# Designing a binder for a HipA N-terminal subdomain

The target is a HipA N-terminal subdomain 1 domain-containing protein from Alteromonadales, and the sequence shown may be one domain of a longer protein. HipA proteins are best known as the kinase toxins of bacterial toxin–antitoxin systems.

Target sequence: MNEILRQGHVFANGELAGMLTQYKDANGTDSYSFEYNAEYISQGRCPIGYHFALSSTPYKHDVLHPFFTNLVSEGWVRVFQANRSRLDKRDDFGLLLANGGDLIGAISVKPATKDSA

The binder is a 71-residue minibinder.

Starting design: SEMEEVFKEIDRLAERVEEEGSEEDREMVAIILEAAEYFKREPDRRSRRFRRHFRILKEFVRDYIRERFGQ

Folding the sequences together gives this model.
């Protein structure tokens, strides 16, 4: 059974596009899903990226998809962001959540409040 | 300018770390100095990328000084 570890709201051009979720499976292995917000789909908005056509079915991967990892800073910027956030600099999802409100381009990511479902 | 002010803060930090800093502090200052050199050489100082990266450097340097040396 997969347990939710962390989640982020994904915005495109200021509109809530969907939810990015990190899971841990029974073996302790991380996995990820991206699910579009139903309203975003119904409004006929543009997909967030080439690999994420509009669909009501979640996209699932064993790793954080490169579309999202490429949003995270590199070099000295990553070092400073990781240090300031007290995160491992290899933690792409953590860095994305902590710094996703200050990205260049159309996409932003903000931490979601984890409520019991 | 604000950029010149931050560079002076970096120079003062580097001097203080050289005299009384740990090895970890010296390693971090080396990264900070590398970042500062980027800004000295970058021709497009009005880009959103330049301004975002400068803000990140400024905030990190000032927070680092406060945390390590107090104020």

Everything here, structures and outcomes alike, is computed rather than measured: these are plausible model predictions that no experiment has checked.

The site centers on one target helix. W76, V77, V79 and F80 give it a greasy surface, while Q81, N83 and R84 add polar and charged groups. Nearby loops contribute S73, R86, D102, L103 and I104, so the site offers positive charge at R84 and R86 and negative charge at D102.

The starting binder meets this site with two helices. On helix 2, M28, I31, I32, A35 and F39 cover W76 and F80. On helix 3, H53, I56, L57 and F60 add more packing, R52 and R55 form salt bridges with D102, and E59 and D63 form salt bridges with R84. This design is the first reference. Each variant below is compared with the current reference and replaces it only if predicted binding improves.

## 1. I32N, F39Q and R48M

This variant combines three mutations: I32N and F39Q on helix 2, and R48M on helix 3. Predicted binding is strongly reduced, and the reference stays. In the reference, I32 packs against the target's F80, F39 packs against W76, and R48 only grazes I104. The model does not settle on a trustworthy placement for the variant, so its new contacts can't be read. A likely reason is that N32 and Q39 put polar groups where the target offers greasy rings, though the three effects can't be separated.

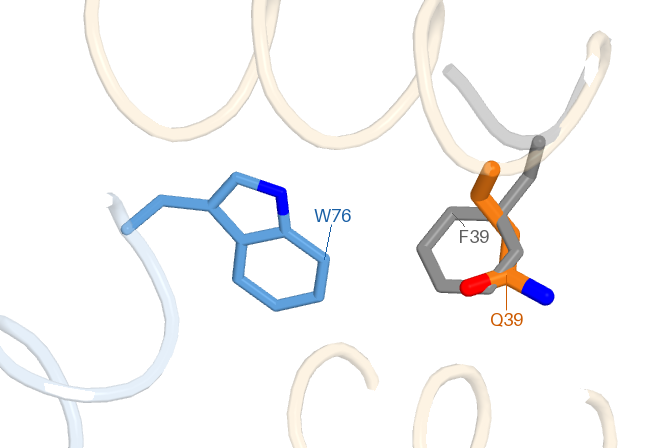
F39Q near target residue W76, with the variant laid onto the earlier design's pose; the old side chain is gray, the new one orange and the target blue. In every panel, a dashed line is a polar contact in that particular model; the description keeps to bonds found in a majority of the models.

## 2. Y38H

One mutation, Y38H, sits near the end of helix 2. Predicted binding is unchanged, so the reference stays. Y38 is at the edge of the interface, with only a light touch on W76, and H38 touches it just as lightly. Swapping one aromatic, partly polar side chain for another probably matters little where contact is this slight.

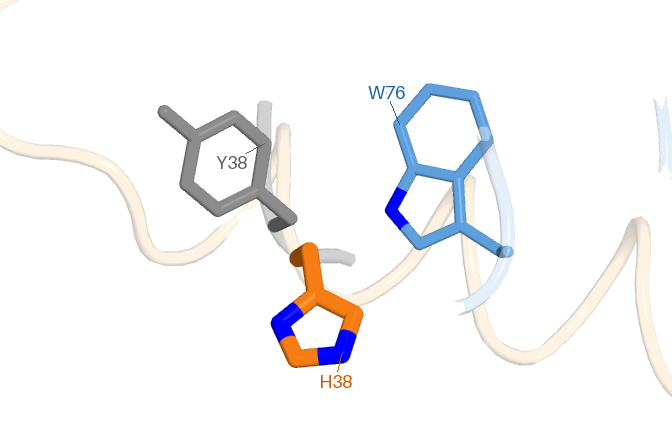
Y38H beside target residue W76.

## 3. I32Q, A35L and H53N

Here I32Q and A35L change helix 2, and H53N changes helix 3. Predicted binding is strongly reduced, and the reference is kept. Before the change, I32 packs on F80, A35 on both W76 and F80, and H53 on W76 and V77. The variant's own pose is too uncertain to show what replaces those contacts. The larger L35 may crowd a spot that alanine fits, but the loss could equally come from either of the other mutations.

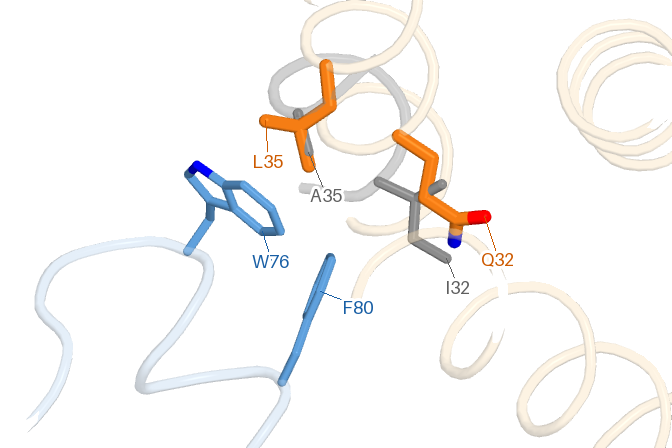
A35L and I32Q near target residues W76 and F80.

## 4. F39W and R55H

F39W on helix 2 is paired with R55H on helix 3. Predicted binding falls sharply, and the reference holds. F39 packs on W76, while R55 forms a salt bridge with D102. The modelled complex is not reliable enough to show what W39 and H55 do. Histidine is shorter than arginine and often uncharged, so a weaker partnership with D102 is one plausible cause; the bulkier W39 may also contribute.

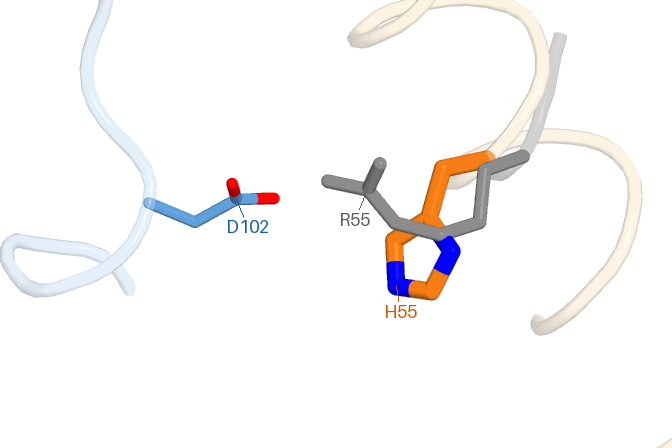
R55H near target residue D102.

## 5. Y38F, R49H and R52V

This variant carries Y38F on helix 2 with R49H and R52V on helix 3. Predicted binding is strongly reduced, and the reference remains. R52 is the busiest of the three: its side chain hydrogen-bonds to S73 and to the backbone of D102, forms a salt bridge with D102, and packs on I104. R49 also packs on I104, and Y38 grazes W76. No dependable pose emerges for the variant. Valine has neither charge nor hydrogen-bonding groups in its side chain, so it cannot do R52's polar work, which probably accounts for at least part of the drop.

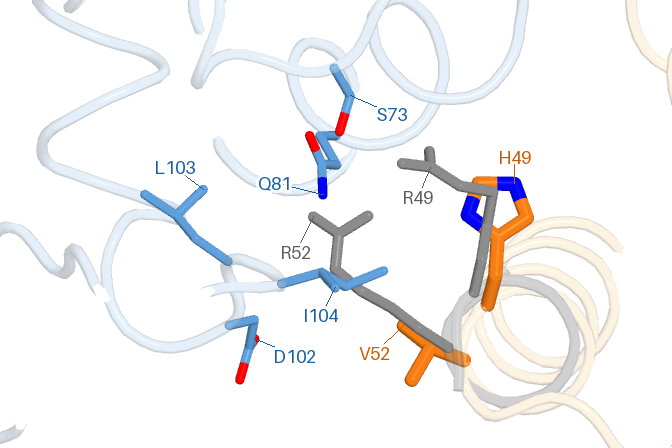
R52V and R49H near target residues S73, Q81, D102, L103 and I104.

## 6. E59R

The single mutation E59R reverses a charge on helix 3. Predicted binding is reduced, and the reference stays. E59 forms a salt bridge with the target's R84. The variant's placement is uncertain, but the chemistry suggests a reason: R59 brings positive charge toward an arginine that is already positive, replacing attraction with likely repulsion.

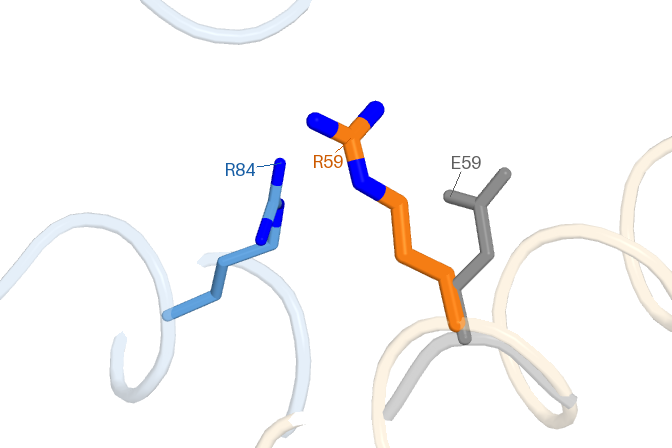
E59R near target residue R84.

## 7. L57H

L57H is a single mutation in the middle of helix 3. Predicted binding is improved, and this variant becomes the new reference. L57 packs on W76 and F80, and H57 packs on the same two residues, while A35 loses its contact with F80. The contact list therefore doesn't explain the gain. Histidine's flat aromatic ring may suit the two target rings better than leucine does, but that is only an inference.

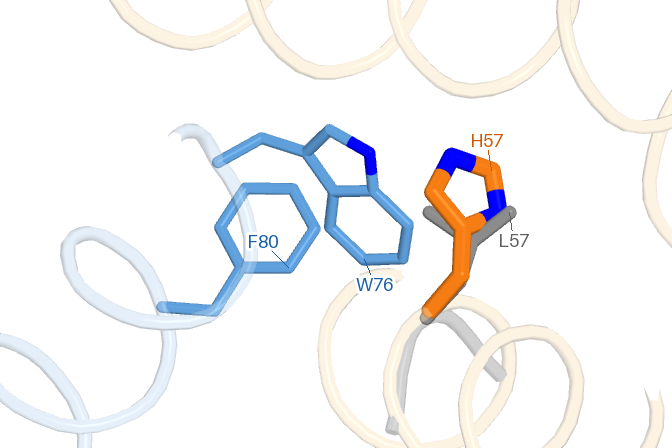
L57H between target residues W76 and F80.

## 8. F60D and D63Y

Both mutations, F60D and D63Y, lie toward the end of helix 3. Predicted binding is strongly reduced, so the L57H design remains the reference. There, F60 packs on F80, N83 and R84, and D63 packs on R84 and forms a salt bridge with it. The variant has no pose clear enough to interpret. D60 swaps a large greasy ring for a small charged group beside F80, while Y63 gives up the negative charge facing R84. Either change could hurt, and the pair doesn't show which matters more.

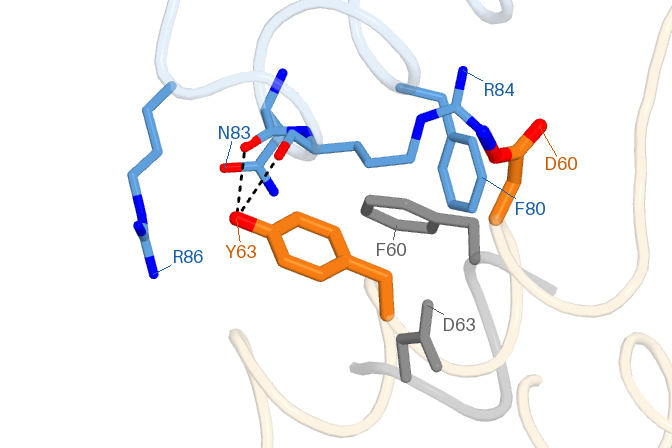
F60D and D63Y near target residues F80, N83, R84 and R86.

## 9. I32R, R55E and I56R

Three charge-altering mutations come together: I32R on helix 2, and R55E and I56R on helix 3. Predicted binding is strongly reduced, and the reference is unchanged. I32 packs on F80, I56 packs on V77 and F80, and R55 forms a salt bridge with D102. The model gives no trustworthy view of the replacements. Charge is likely misplaced throughout: E55 faces the like-charged D102, and two arginines take over greasy positions.

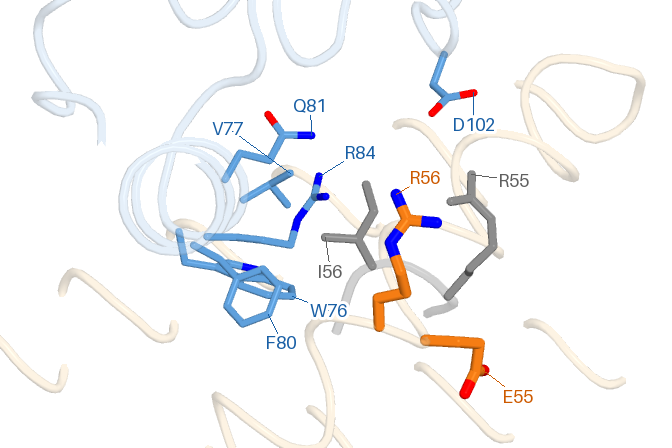
I56R and R55E near target residues W76, V77, F80, Q81, R84 and D102.

## 10. M28Y, H57M and F60I

M28Y on helix 2 joins H57M and F60I on helix 3. Predicted binding drops sharply, and the reference stands. All three original side chains touch F80; H57 also packs on W76, and F60 on N83 and R84. How the new residues sit is unclear. H57M and F60I both remove aromatic rings, which may weaken packing against the target's own rings, but M28Y could share the blame.

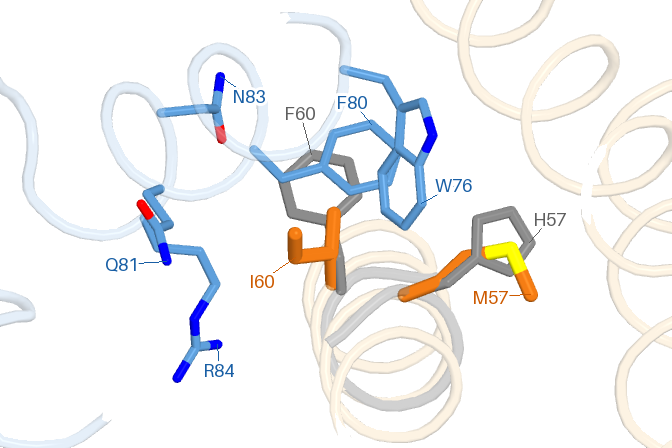
F60I and H57M near target residues W76, F80, Q81, N83 and R84, with the variant laid onto the earlier design's pose.

## 11. I56A and F60Y

I56A and F60Y are neighbors one turn apart on helix 3. Predicted binding is strongly reduced, and the reference is retained. I56 packs on V77 and F80, and F60 on F80, N83 and R84. The variant's contacts can't be read with confidence. A56 has much less greasy surface to offer, which is a likely part of the loss. Y60 keeps the ring but adds a hydroxyl, and its share is unknown.

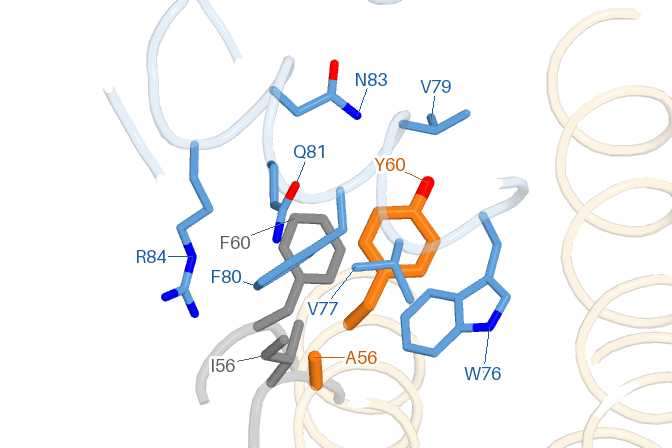
F60Y and I56A near target residues W76, V77, V79, F80, Q81, N83 and R84.

## 12. I31W, F39Y and I56V

I31W and F39Y alter helix 2, and I56V trims helix 3. Predicted binding is strongly reduced, leaving the reference in place. I31 packs on W76 and F80, F39 on W76, and I56 on V77 and F80. F39Y and I56V are modest changes, whereas W31 is far bulkier than isoleucine. Crowding at position 31 is thus a reasonable suspicion, but the uncertain pose can't confirm it.

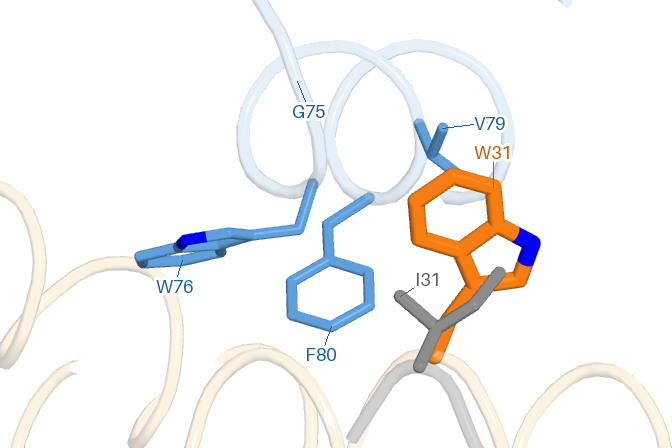
I31W near target residues G75, W76, V79 and F80.

## 13. A35G and Y38H

A35G and Y38H sit close together on helix 2. Predicted binding is greatly improved, and the variant becomes the reference, still carrying H57. A35 packs on W76, whereas G35 only brushes it. Y38 has no steady target contact, but H38 forms a hydrogen bond with W76, and I31 gains packing on V79. The smaller residue at 35 may give this region room to settle into a better arrangement. Y38H alone left predicted binding unchanged in the starting design, but H57 was absent there, so the gain can't be credited to either mutation.

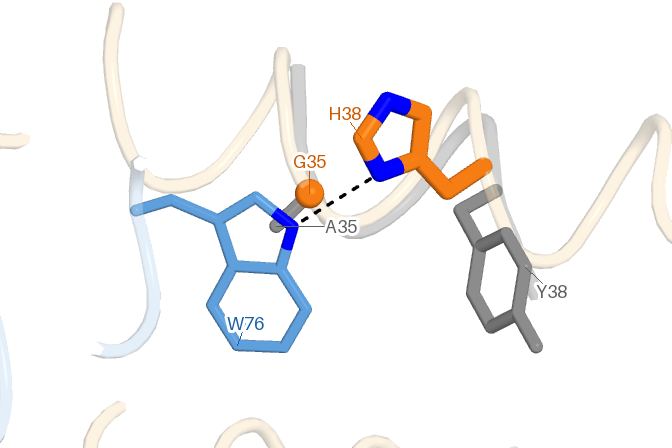
A35G and Y38H near target residue W76.

## 14. V29L, I31T and G70P

This variant joins V29L and I31T on helix 2 with G70P in the loop at the binder's end. Predicted binding is improved, and all three mutations enter the reference. T31 keeps the contacts I31 had with W76, V79 and F80, while positions 29 and 70 have no steady target contact before or after. Elsewhere, M28 gains packing on V79 and N83, and R49 loses its packing on I104. The extra M28 contacts may help, but the contacts don't show which mutation brings the gain.

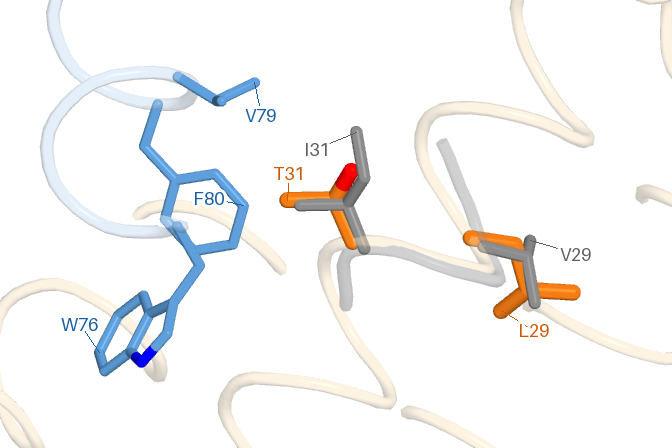
I31T and V29L near target residues W76, V79 and F80.

## 15. F39K

F39K is a single mutation on helix 2. Predicted binding is strongly reduced, and the reference stays. F39 packs on W76, and the model finds no reliable placement once lysine replaces it. Lysine is charged and has no ring, so it probably makes a poor substitute against tryptophan's broad, greasy surface.

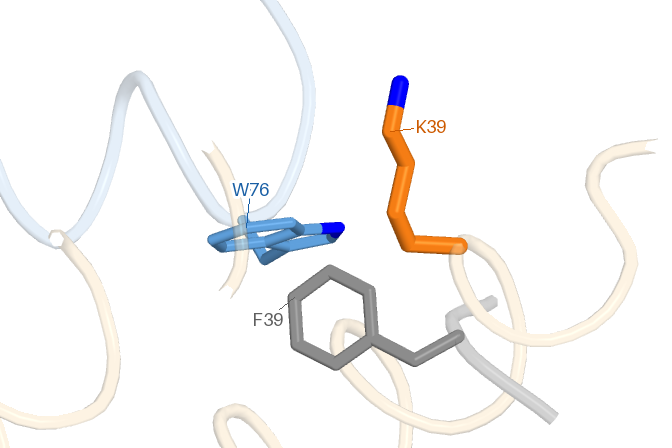
F39K near target residue W76, with the variant laid onto the earlier design's pose.

## 16. H38F, F39L and R52F

H38F and F39L change helix 2, and R52F changes helix 3. Predicted binding is strongly reduced, and the reference is kept. This time the new contacts are readable. F38 packs on W76 but gives up H38's hydrogen bond, and L39 has no steady target contact. F52 still packs on D102 and I104, but R52's hydrogen bonds and salt bridge are gone. H53 also loses V77, and E67 loses its salt bridge with R84, while E34 gains packing on W76. Losing the polar partnership with D102 probably matters, though the mutations aren't separated.

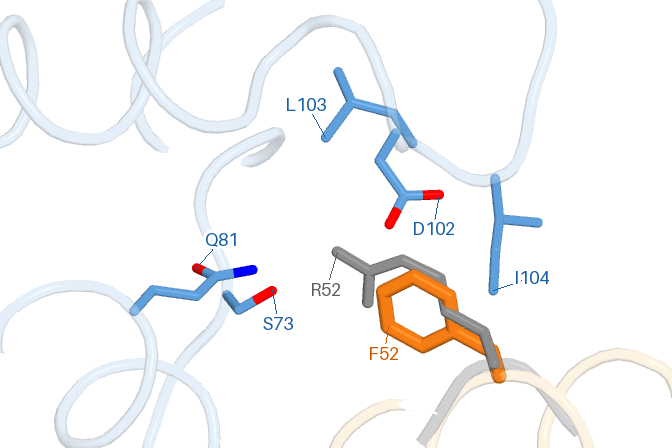
R52F near target residues S73, Q81, D102, L103 and I104.

## The best design

The overall best is the variant from section 14, carrying V29L, I31T, A35G, Y38H, L57H and G70P. Its predicted binding is far better than the starting design's, and its modelled interface is confident.

Final design: SEMEEVFKEIDRLAERVEEEGSEEDREMLATILEGAEHFKREPDRRSRRFRRHFRIHKEFVRDYIRERFPQ

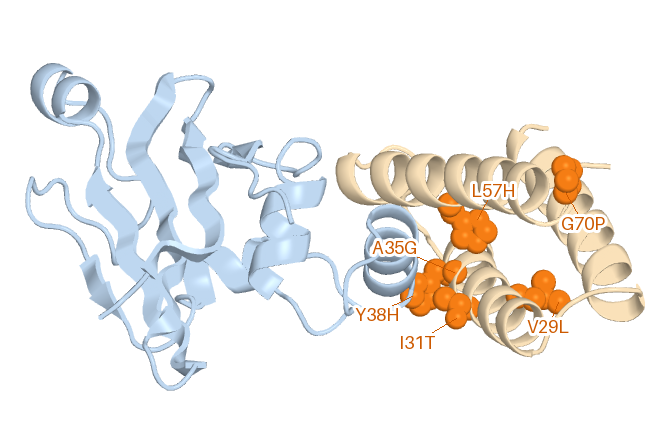
The whole final complex, with the target in pale blue, the binder in pale orange and the side chains that differ from the start as orange spheres.

## What this target wants from a binder

The predictions favor a greasy, ring-rich center with charges matched around it. F39 against W76 is the clearest requirement: lysine alone sharply reduces predicted binding, and glutamine, tryptophan, tyrosine and leucine all appear in variants that fail to improve. Phenylalanine is the one to keep.

Around F80 and V77, the predictions favor keeping I32, I56 and F60. Every replacement tried there comes with a strong reduction, but always alongside other mutations, so the individual costs are uncertain. At 57, histidine is favored over leucine by a direct comparison.

For charge, D102 calls for arginine at 52 and 55, although every test of these positions was also a combination. R84 favors negative partners: reversing E59 alone reduces predicted binding. In the final design, E67 takes up that role, with salt bridges to R84 and R86.

On helix 2, glycine at 35, histidine at 38 and threonine at 31 all belong to improved combinations, while leucine at 35 and tryptophan at 31 appear in strongly reduced ones. That hints at limited room near W76, without proving it. The main things to avoid are polar or charged side chains in place of F39, positive charge facing R84, and the loss of positive charge facing D102.